# Reshaping a nanobody surface against MecI

The target is the methicillin resistance regulatory protein MecI, from Bacteroidota.

Target: MDYTKRFVHLNTKTFVDTNNHRMKPTESEMEILQVLWKKGQSSVREVFETLDKKDVGYTTILKLMQIMHDKGMVTRDTSSKTHLYTAELVQEEIQEKMLDRMIDSVYNGSTARLVMQALGNERASKEDLDEIKAFLKKLEQN

Starting nanobody, numbered sequentially: DVQLQESGGGLVQAGGSLRLSCAASGSGSNFFLSGWWRQAPGKEREFVARITSRGNTYLADSVKGRFTISIDSAENTLALQMNRLKPEDTAVYYCFAFDLDYYWGQGTQVTVSS

Computed backbone of the complex, before any changes:
Amino acid sequence: MDYTKRFVHLNTKTFVDTNNHRMKPTESEMEILQVLWKKGQSSVREVFETLDKKDVGYTTILKLMQIMHDKGMVTRDTSSKTHLYTAELVQEEIQEKMLDRMIDSVYNGSTARLVMQALGNERASKEDLDEIKAFLKKLEQN
Amino acid sequence: DVQLQESGGGLVQAGGSLRLSCAASGSGSNFFLSGWWRQAPGKEREFVARITSRGNTYLADSVKGRFTISIDSAENTLALQMNRLKPEDTAVYYCFAFDLDYYWGQGTQVTVSS
């Protein structure tokens, strides 16, 4: 049974019908959040102009941000004529969840494998390695 | 993979109450936000209520004062308490949640008779 296919793709009609590109709600919402995390509190116009996406209009971004407010991804200040939005989702918490998923799905639950691969192939400088050694020493003292 | 399952819908007389619940498969999943949307016959899906992992809640004006959203952390379930129901509340109610992927339930019918 494939109830997920029915629900996810068909029941987001407004999102599909208003975009020339079939942007998934999560992808579009993450792009808007990234703007808000970088720029801070912003109007819809500021977000729209920063994204500068081909084939995505102002009214599409407006609708998405209103939906994101209803979902709880952003807060909205309506005290003035121009409504201002701030990210409610915390960037560090999102990054930690993404890291956890990578450890689980790509590295089979091994944090050590992820860390060693990140340091391998000359990605880490000597300065990086010195910082990592210091960090590890602090962990051992606790 | 995560799946959401609504329960608690049904037929109720105007003025009555219902409590909807939403459970996620793989109990222990942590969502950044979750909530409820509804769709009445011939209408677009509309927002009802949501709650974030930090406990911030927001309810649509049409249900404010009558509906309450909460999370039962012991059972890891989302609840929507619906009081003083009106015929206008008749709709299919959908649970949603976000944890980097966006999940929707299949919906549960709420019918309020006059």

No one has measured binding here: the structures and the effects of every mutation are computed by a structure prediction model.

## Trial 1: T52S, Y58F, F96Y, L100I

This trial changes T52S and Y58F in CDR2 and F96Y and L100I in CDR3. Together they are predicted to strengthen binding, and all four carry forward. S52 adds an H-bond to the target's E88, while F58 keeps its predecessor's contact with H69. I100 still sits against the target's I94, K97, M98 and R101. Y96 now H-bonds to the backbone of K71, probably because tyrosine brings a hydroxyl that phenylalanine lacks. Which of the four matters most can't be told.

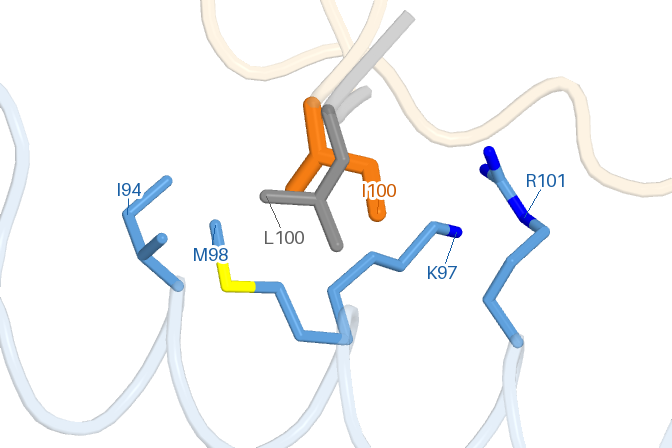
L100I beside the target's I94, K97, M98 and R101, with the old side chain gray, the new one orange and the target's residues blue. These views use one predicted model apiece and draw its polar contacts as dashes; the text counts only contacts that most of the models share.

## Trial 2: L33F

The only mutation is L33F, in CDR1. It is computed to be favorable, and F33 joins the incumbent. L33 touches the target's G72, M73 and L89; F33 keeps all three and reaches K71 as well. The binder's D1 also gains an H-bond to H21. There is a cost, since S52 loses its contacts with E88 and R54 loses its H-bond to that residue's backbone. The larger aromatic surface at position 33 may outweigh these losses.

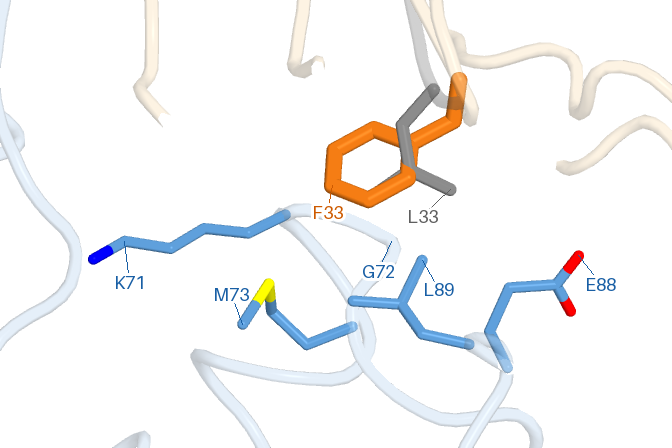
L33F near the target's K71, G72, M73, E88 and L89.

## Trial 3: F33T, R50T, Y96F, D99E

Here F33T (CDR1), R50T (CDR2), Y96F and D99E (both CDR3) are made together. The set is predicted to weaken binding greatly, so the incumbent stands. Before the change, F33 covers K71, G72, M73 and L89, R50 H-bonds to the backbone of H69 and D70, Y96 holds the backbone of K71, and D99 forms a salt bridge with R101. The model can't place the variant reliably, so its own contacts are unknown. One likely factor is that threonine is too small and polar to replace F33's hydrophobic cover.

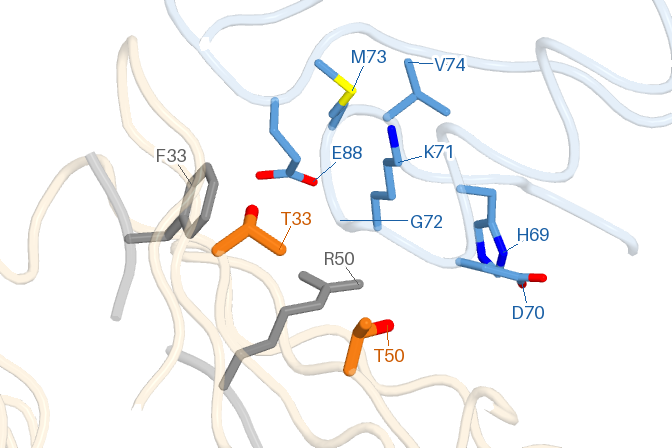
F33T and R50T near target residues H69 to V74 and E88.

## Trial 4: F32P, D101E

F32P in CDR1 is paired with D101E in CDR3. The pair is expected to reduce affinity severely and is not kept. In the incumbent, F32 lies against the target's L89, E93, I94 and K97, and D101 makes salt bridges with R22, K24 and R101. No trustworthy placement of the variant emerges. Glutamate keeps the negative charge, whereas proline gives up the aromatic ring, so the loss at position 32 may weigh more, though the pair doesn't separate them.

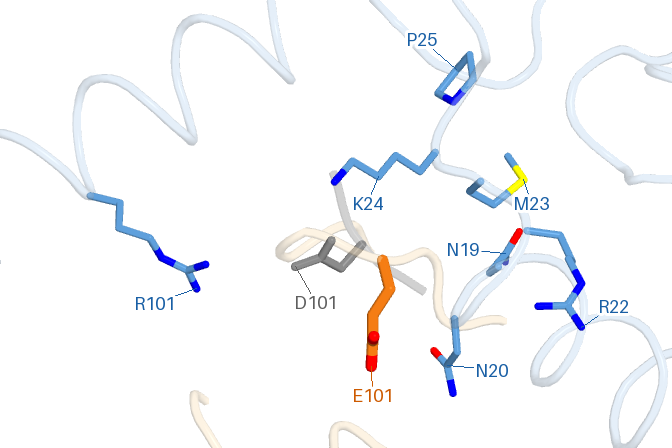
D101E near the target's R22, K24, P25 and R101.

## Trial 5: N30D, F33I, S34M

Three CDR1 mutations, N30D, F33I and S34M, are tested as a group. The group comes out ahead in the prediction and is carried forward. Residue 30 keeps its backbone H-bond to the target's K97, and residue 34 has no steady target contact before or after. I33 touches only G72 and L89, less than F33 did. Meanwhile S52 and R54 recover their contacts with E88, and those regained polar contacts may offset the smaller side chain at position 33.

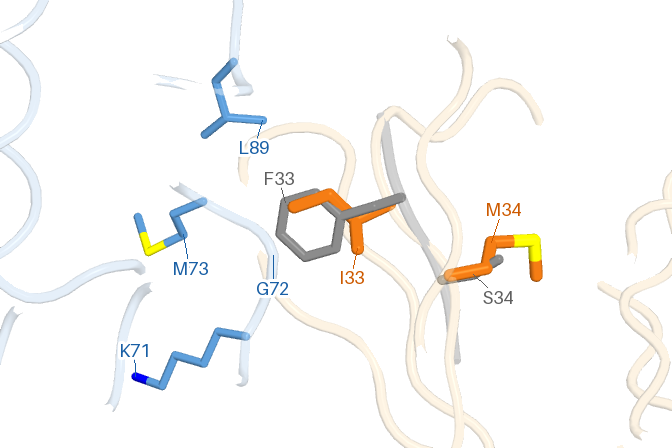
F33I and S34M near the target's K71, G72, M73 and L89.

## Trial 6: N56R, F58Y, I100L

N56R and F58Y in CDR2 are combined with I100L in CDR3. The combination is predicted to diminish binding, and the incumbent is unchanged. R56 exchanges N56's H-bond to E88 for a salt bridge with the same residue and also touches T75. Y58 still meets H69, L100 keeps all four of I100's neighbors, and D99 even gains a backbone H-bond to R101. On paper little is lost, so the contacts don't explain the result.

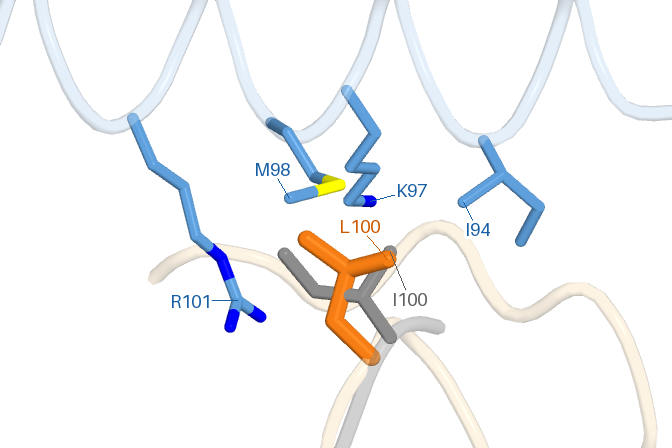
I100L near the target's I94, K97, M98 and R101.

## Trial 7: D30E, N56Y, I100E

This trial joins D30E (CDR1), N56Y (CDR2) and I100E (CDR3). It is computed to be strongly unfavorable, and none of the three is retained. The incumbent has a backbone H-bond from D30 to K97, polar contact between N56 and E88, and I100 set among I94, K97, M98 and R101. The variant's position is too uncertain to read. A charged glutamate might suit K97 and R101, but it is probably a poor neighbor for the hydrophobic I94 and M98.

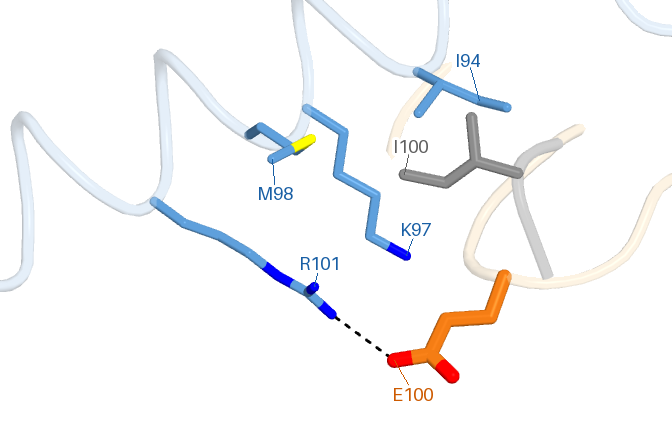
I100E near the target's I94, K97, M98 and R101.

## Trial 8: R54N, I100L

R54N in CDR2 comes with I100L in CDR3. The pair falls behind the incumbent in the prediction and is dropped. R54 makes a salt bridge with the target's E88 and an H-bond to its backbone; N54 keeps only an H-bond to E88. L100 has the same neighbors as I100. Asparagine carries no charge to pair with the acidic E88, which is a plausible reason, although I100L may contribute.

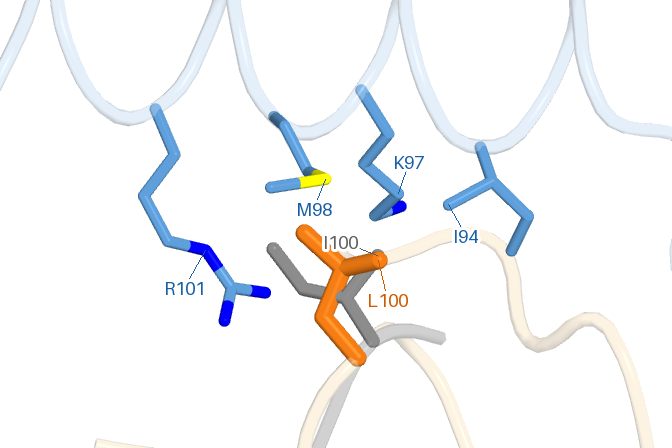
I100L, made together with R54N, near the target's I94, K97, M98 and R101.

## Trial 9: N56Y

N56Y, in CDR2, is tested alone. It is expected to reduce affinity, so N56 stays. The asparagine H-bonds to the target's E88 and lies against it, while the tyrosine makes only marginal contact there. Farther away, Y102 loses M73 and W104 loses an H-bond to the backbone of F15. The lost polar contact with E88 probably accounts for at least part of the drop.

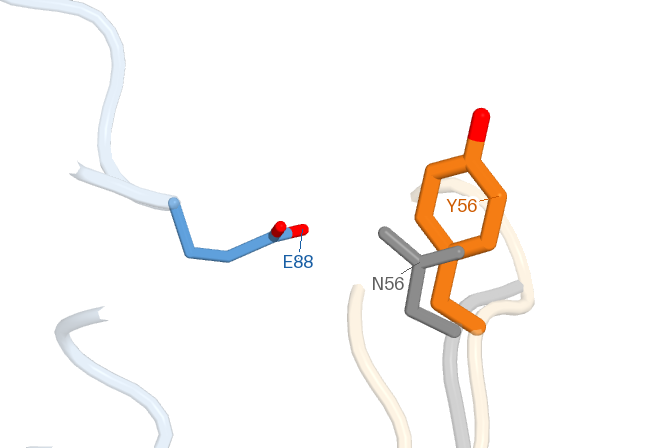
N56Y near the target's E88.

## Trial 10: D30Q, S52K, N56Y

D30Q in CDR1 is made with S52K and N56Y in CDR2. Binding is predicted to weaken greatly, and the incumbent remains. K52 does form a salt bridge with the target's E88, but Y56 finds no steady partner, residue 30 loses its backbone H-bond to K97, and the whole binder shifts. F32 then loses K97 and W37 loses F15. The new charge pair apparently doesn't make up for this wider disruption.

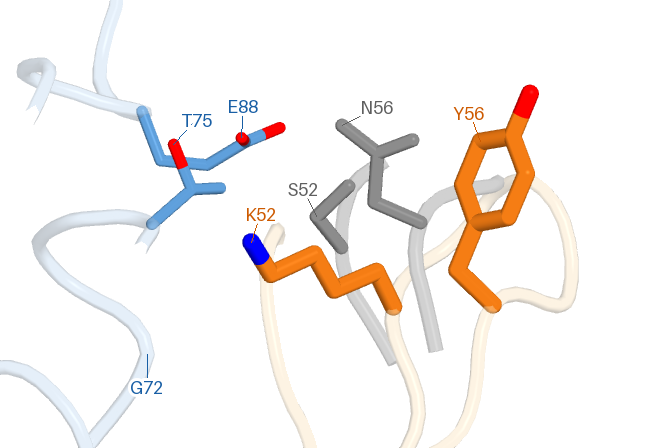
S52K and N56Y near the target's G72, T75 and E88.

## Trial 11: F58Y, I100L

F58Y (CDR2) and I100L (CDR3) are made together. They are computed to be unfavorable, and neither is adopted. Y58 still touches H69 and adds an H-bond to the target's R76; L100 again matches I100's neighbors, and D99 gains a backbone H-bond to R101. Only D1's H-bond to H21 disappears. With more gained than lost, the contact list gives no clear reason for the decline.

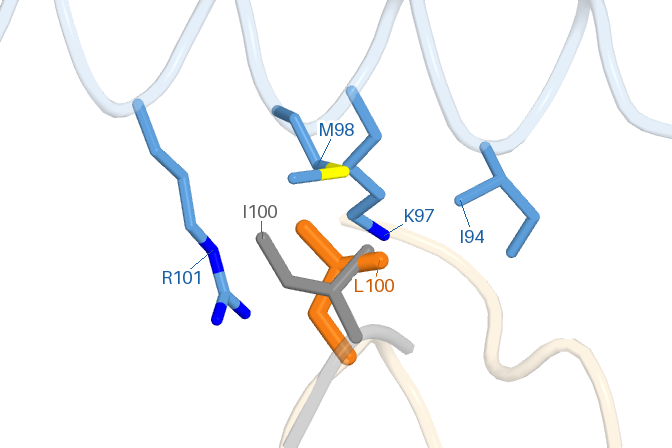
I100L, made together with F58Y, near the target's I94, K97, M98 and R101.

## Trial 12: R54S, Y96F

The mutations are R54S in CDR2 and Y96F in CDR3. This pair is predicted to weaken binding, leaving the incumbent in place. S54 loses every steady contact with the target, including R54's salt bridge with E88. F96 still touches K71 but gives up F15 and the H-bonds to the backbone of D70 and K71. Both changes remove polar groups that were in use, which may explain the result without showing which counts more.

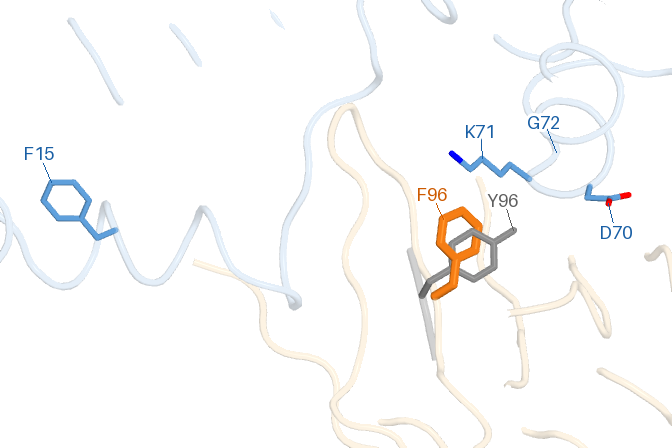
Y96F near the target's F15, D70, K71 and G72.

## Trial 13: Y103P

Y103P, in CDR3, is the sole mutation. It is expected to reduce affinity sharply, and Y103 is kept. The tyrosine lies against the target's R22 and H-bonds to R101. With proline the model finds no dependable binding position. Proline has neither the aromatic ring nor the hydroxyl, and it also restricts the backbone, so the loop may no longer hold its shape.

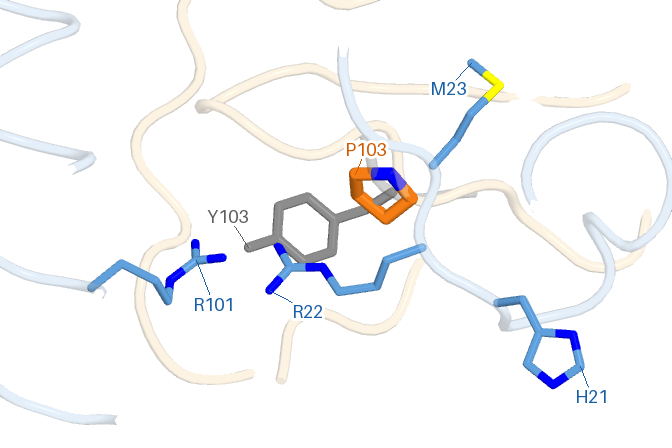
Y103P near the target's H21, R22, M23 and R101.

## Trial 14: F32Q, S52H, N56S, Y103A

F32Q (CDR1), S52H and N56S (CDR2) and Y103A (CDR3) are combined. The set comes out far behind in the prediction and is rejected. Q32 keeps L89 but loses E93, I94 and K97. H52 and S56 no longer H-bond to E88, and A103 has only slight contact with R22. D99 gains a salt bridge with R22, while D1 loses its own. Shrinking or removing two aromatic contacts is a likely contributor.

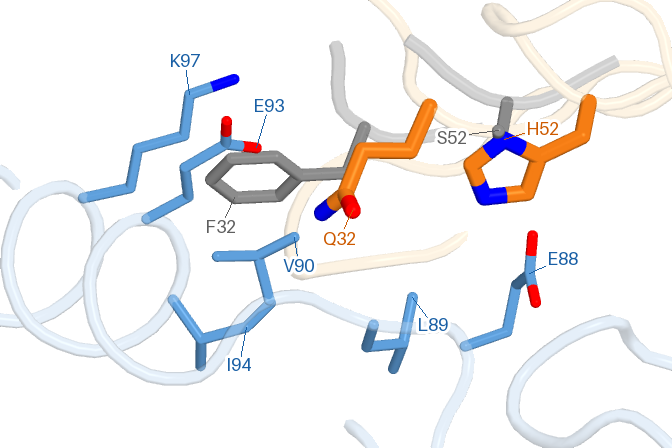
F32Q and S52H near the target's E88, L89, V90, E93, I94 and K97.

## Trial 15: R54Y, F98I, D101N, Y102R

R54Y in CDR2 joins F98I, D101N and Y102R in CDR3. Together they are computed to be highly unfavorable, and the incumbent holds. It has R54 paired with E88, F98 against P25 and L89, D101 in salt bridges with R22, K24 and R101, and Y102 spread over F15, M23, P25, K71 and M73. The variant can't be placed with confidence. D101N removes the negative charge facing three basic residues, which probably hurts, but four changes are mixed here.

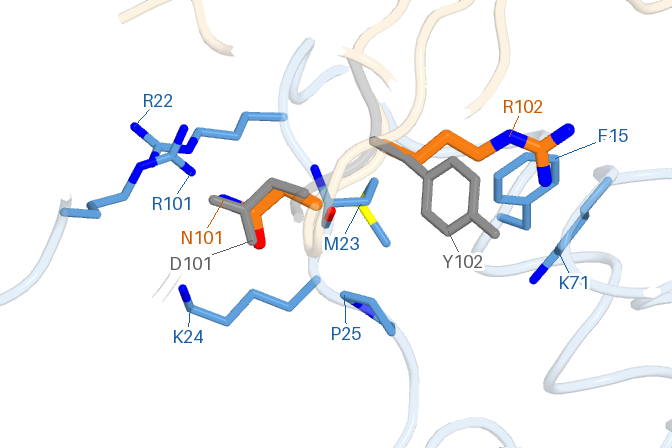
Y102R and D101N laid onto the earlier design's pose, near the target's F15, R22, K24, K71 and R101.

## Trial 16: D30N, R50P

D30N in CDR1 accompanies R50P in CDR2. The pair is predicted to boost binding and becomes part of the incumbent. N30, the starting residue, now barely meets K97. P50 gives up R50's H-bonds to H69 but touches K71 as well as G72. Framework residues R45 and F47 both gain contact with the target's F15. This added hydrophobic contact may repay the lost H-bonds, though the two mutations aren't separated.

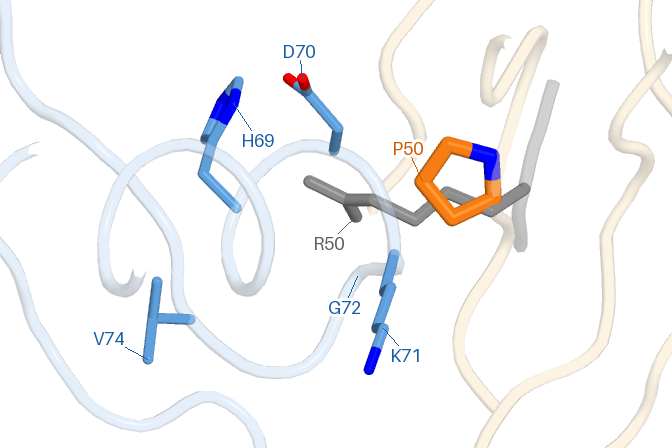
R50P near the target's H69, D70, K71, G72 and V74.

## Trial 17: R54K, F58L, I100T, Y102F

R54K and F58L in CDR2 are made with I100T and Y102F in CDR3. The group is expected to reduce affinity drastically and goes no further. In the incumbent, R54 pairs with E88, F58 touches H69, I100 lies among I94, K97, M98 and R101, and Y102 H-bonds to E29. The variant has no reliable position. Phenylalanine lacks the hydroxyl needed for that E29 bond, one possible factor among four.

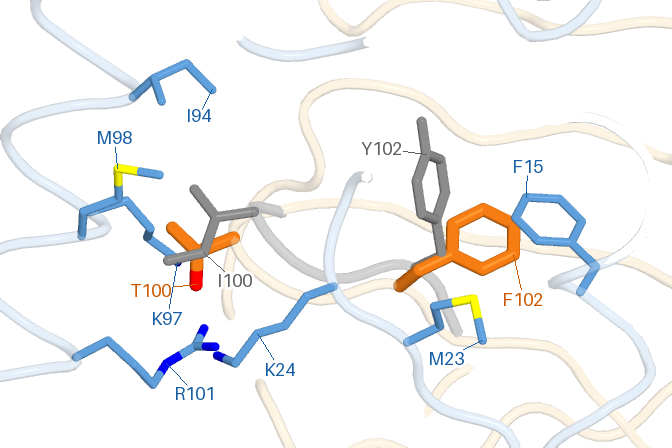
Y102F and I100T laid onto the earlier design's pose, near the target's F15, M23, I94, K97, M98 and R101.

## Trial 18: P50V, Y96D, Y103H

P50V in CDR2 is combined with Y96D and Y103H in CDR3. The combination is predicted to diminish binding greatly, so the incumbent is kept. V50 holds G72 but loses K71, and H103 still touches R22. D96 loses all steady contact, where Y96 had met F15 and K71. W37, R45 and F47 also lose F15. A small, charged aspartate probably can't replace tyrosine's aromatic contact with F15.

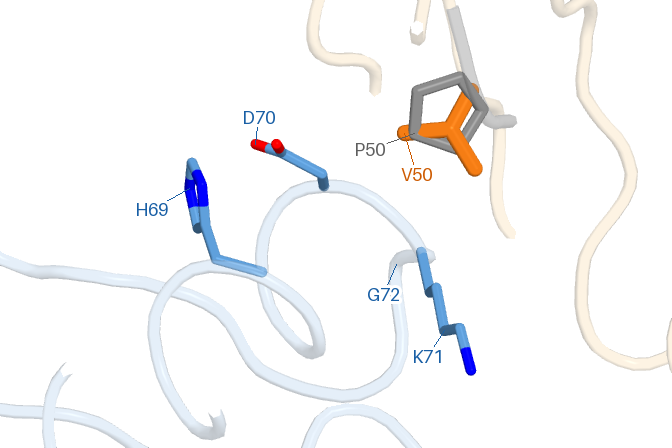
P50V near the target's H69, D70, K71 and G72.

## The best design

The incumbent from trial 16 is the overall best, and is predicted to bind far more strongly than the starting nanobody.

Best design: DVQLQESGGGLVQAGGSLRLSCAASGSGSNFFIMGWWRQAPGKEREFVAPISSRGNTFLADSVKGRFTISIDSAENTLALQMNRLKPEDTAVYYCYAFDIDYYWGQGTQVTVSS

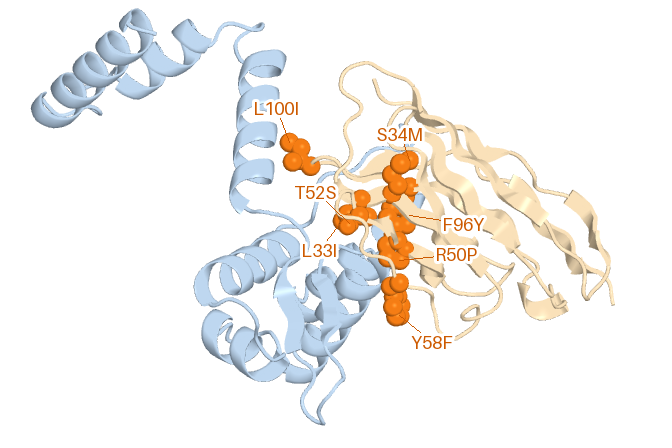
The whole final complex, with the target pale blue, the binder pale orange and the side chains that differ from the start as orange spheres.

## What this target wants from a binder

The predictions favor a hydrophobic side chain at position 100, against the target's I94 and M98. Isoleucine is preferred to leucine in every pairing, but never in isolation. F32 extends this patch, and proline or glutamine there appears only in losing sets. Position 33 favors a hydrophobic residue over G72 and L89: phenylalanine beats leucine on its own, while isoleucine's merit is tied to its companions.

Around the acidic E88, the predictions favor S52, R54 and N56. N56Y loses even alone. Adding positive charge at 52 or 56 doesn't help in the sets tried, and every replacement of R54 sits in a losing set.

In CDR3, they favor aromatic residues at 96, 102 and 103, with a hydroxyl at 96 to reach K71, and an aspartate at 101 facing R22, K24 and R101. Proline is to be avoided at 103, yet it belongs to a winning pair at 50, so its value depends on the site. Finally, a longer list of contacts is no guarantee: several losing variants gain H-bonds or salt bridges.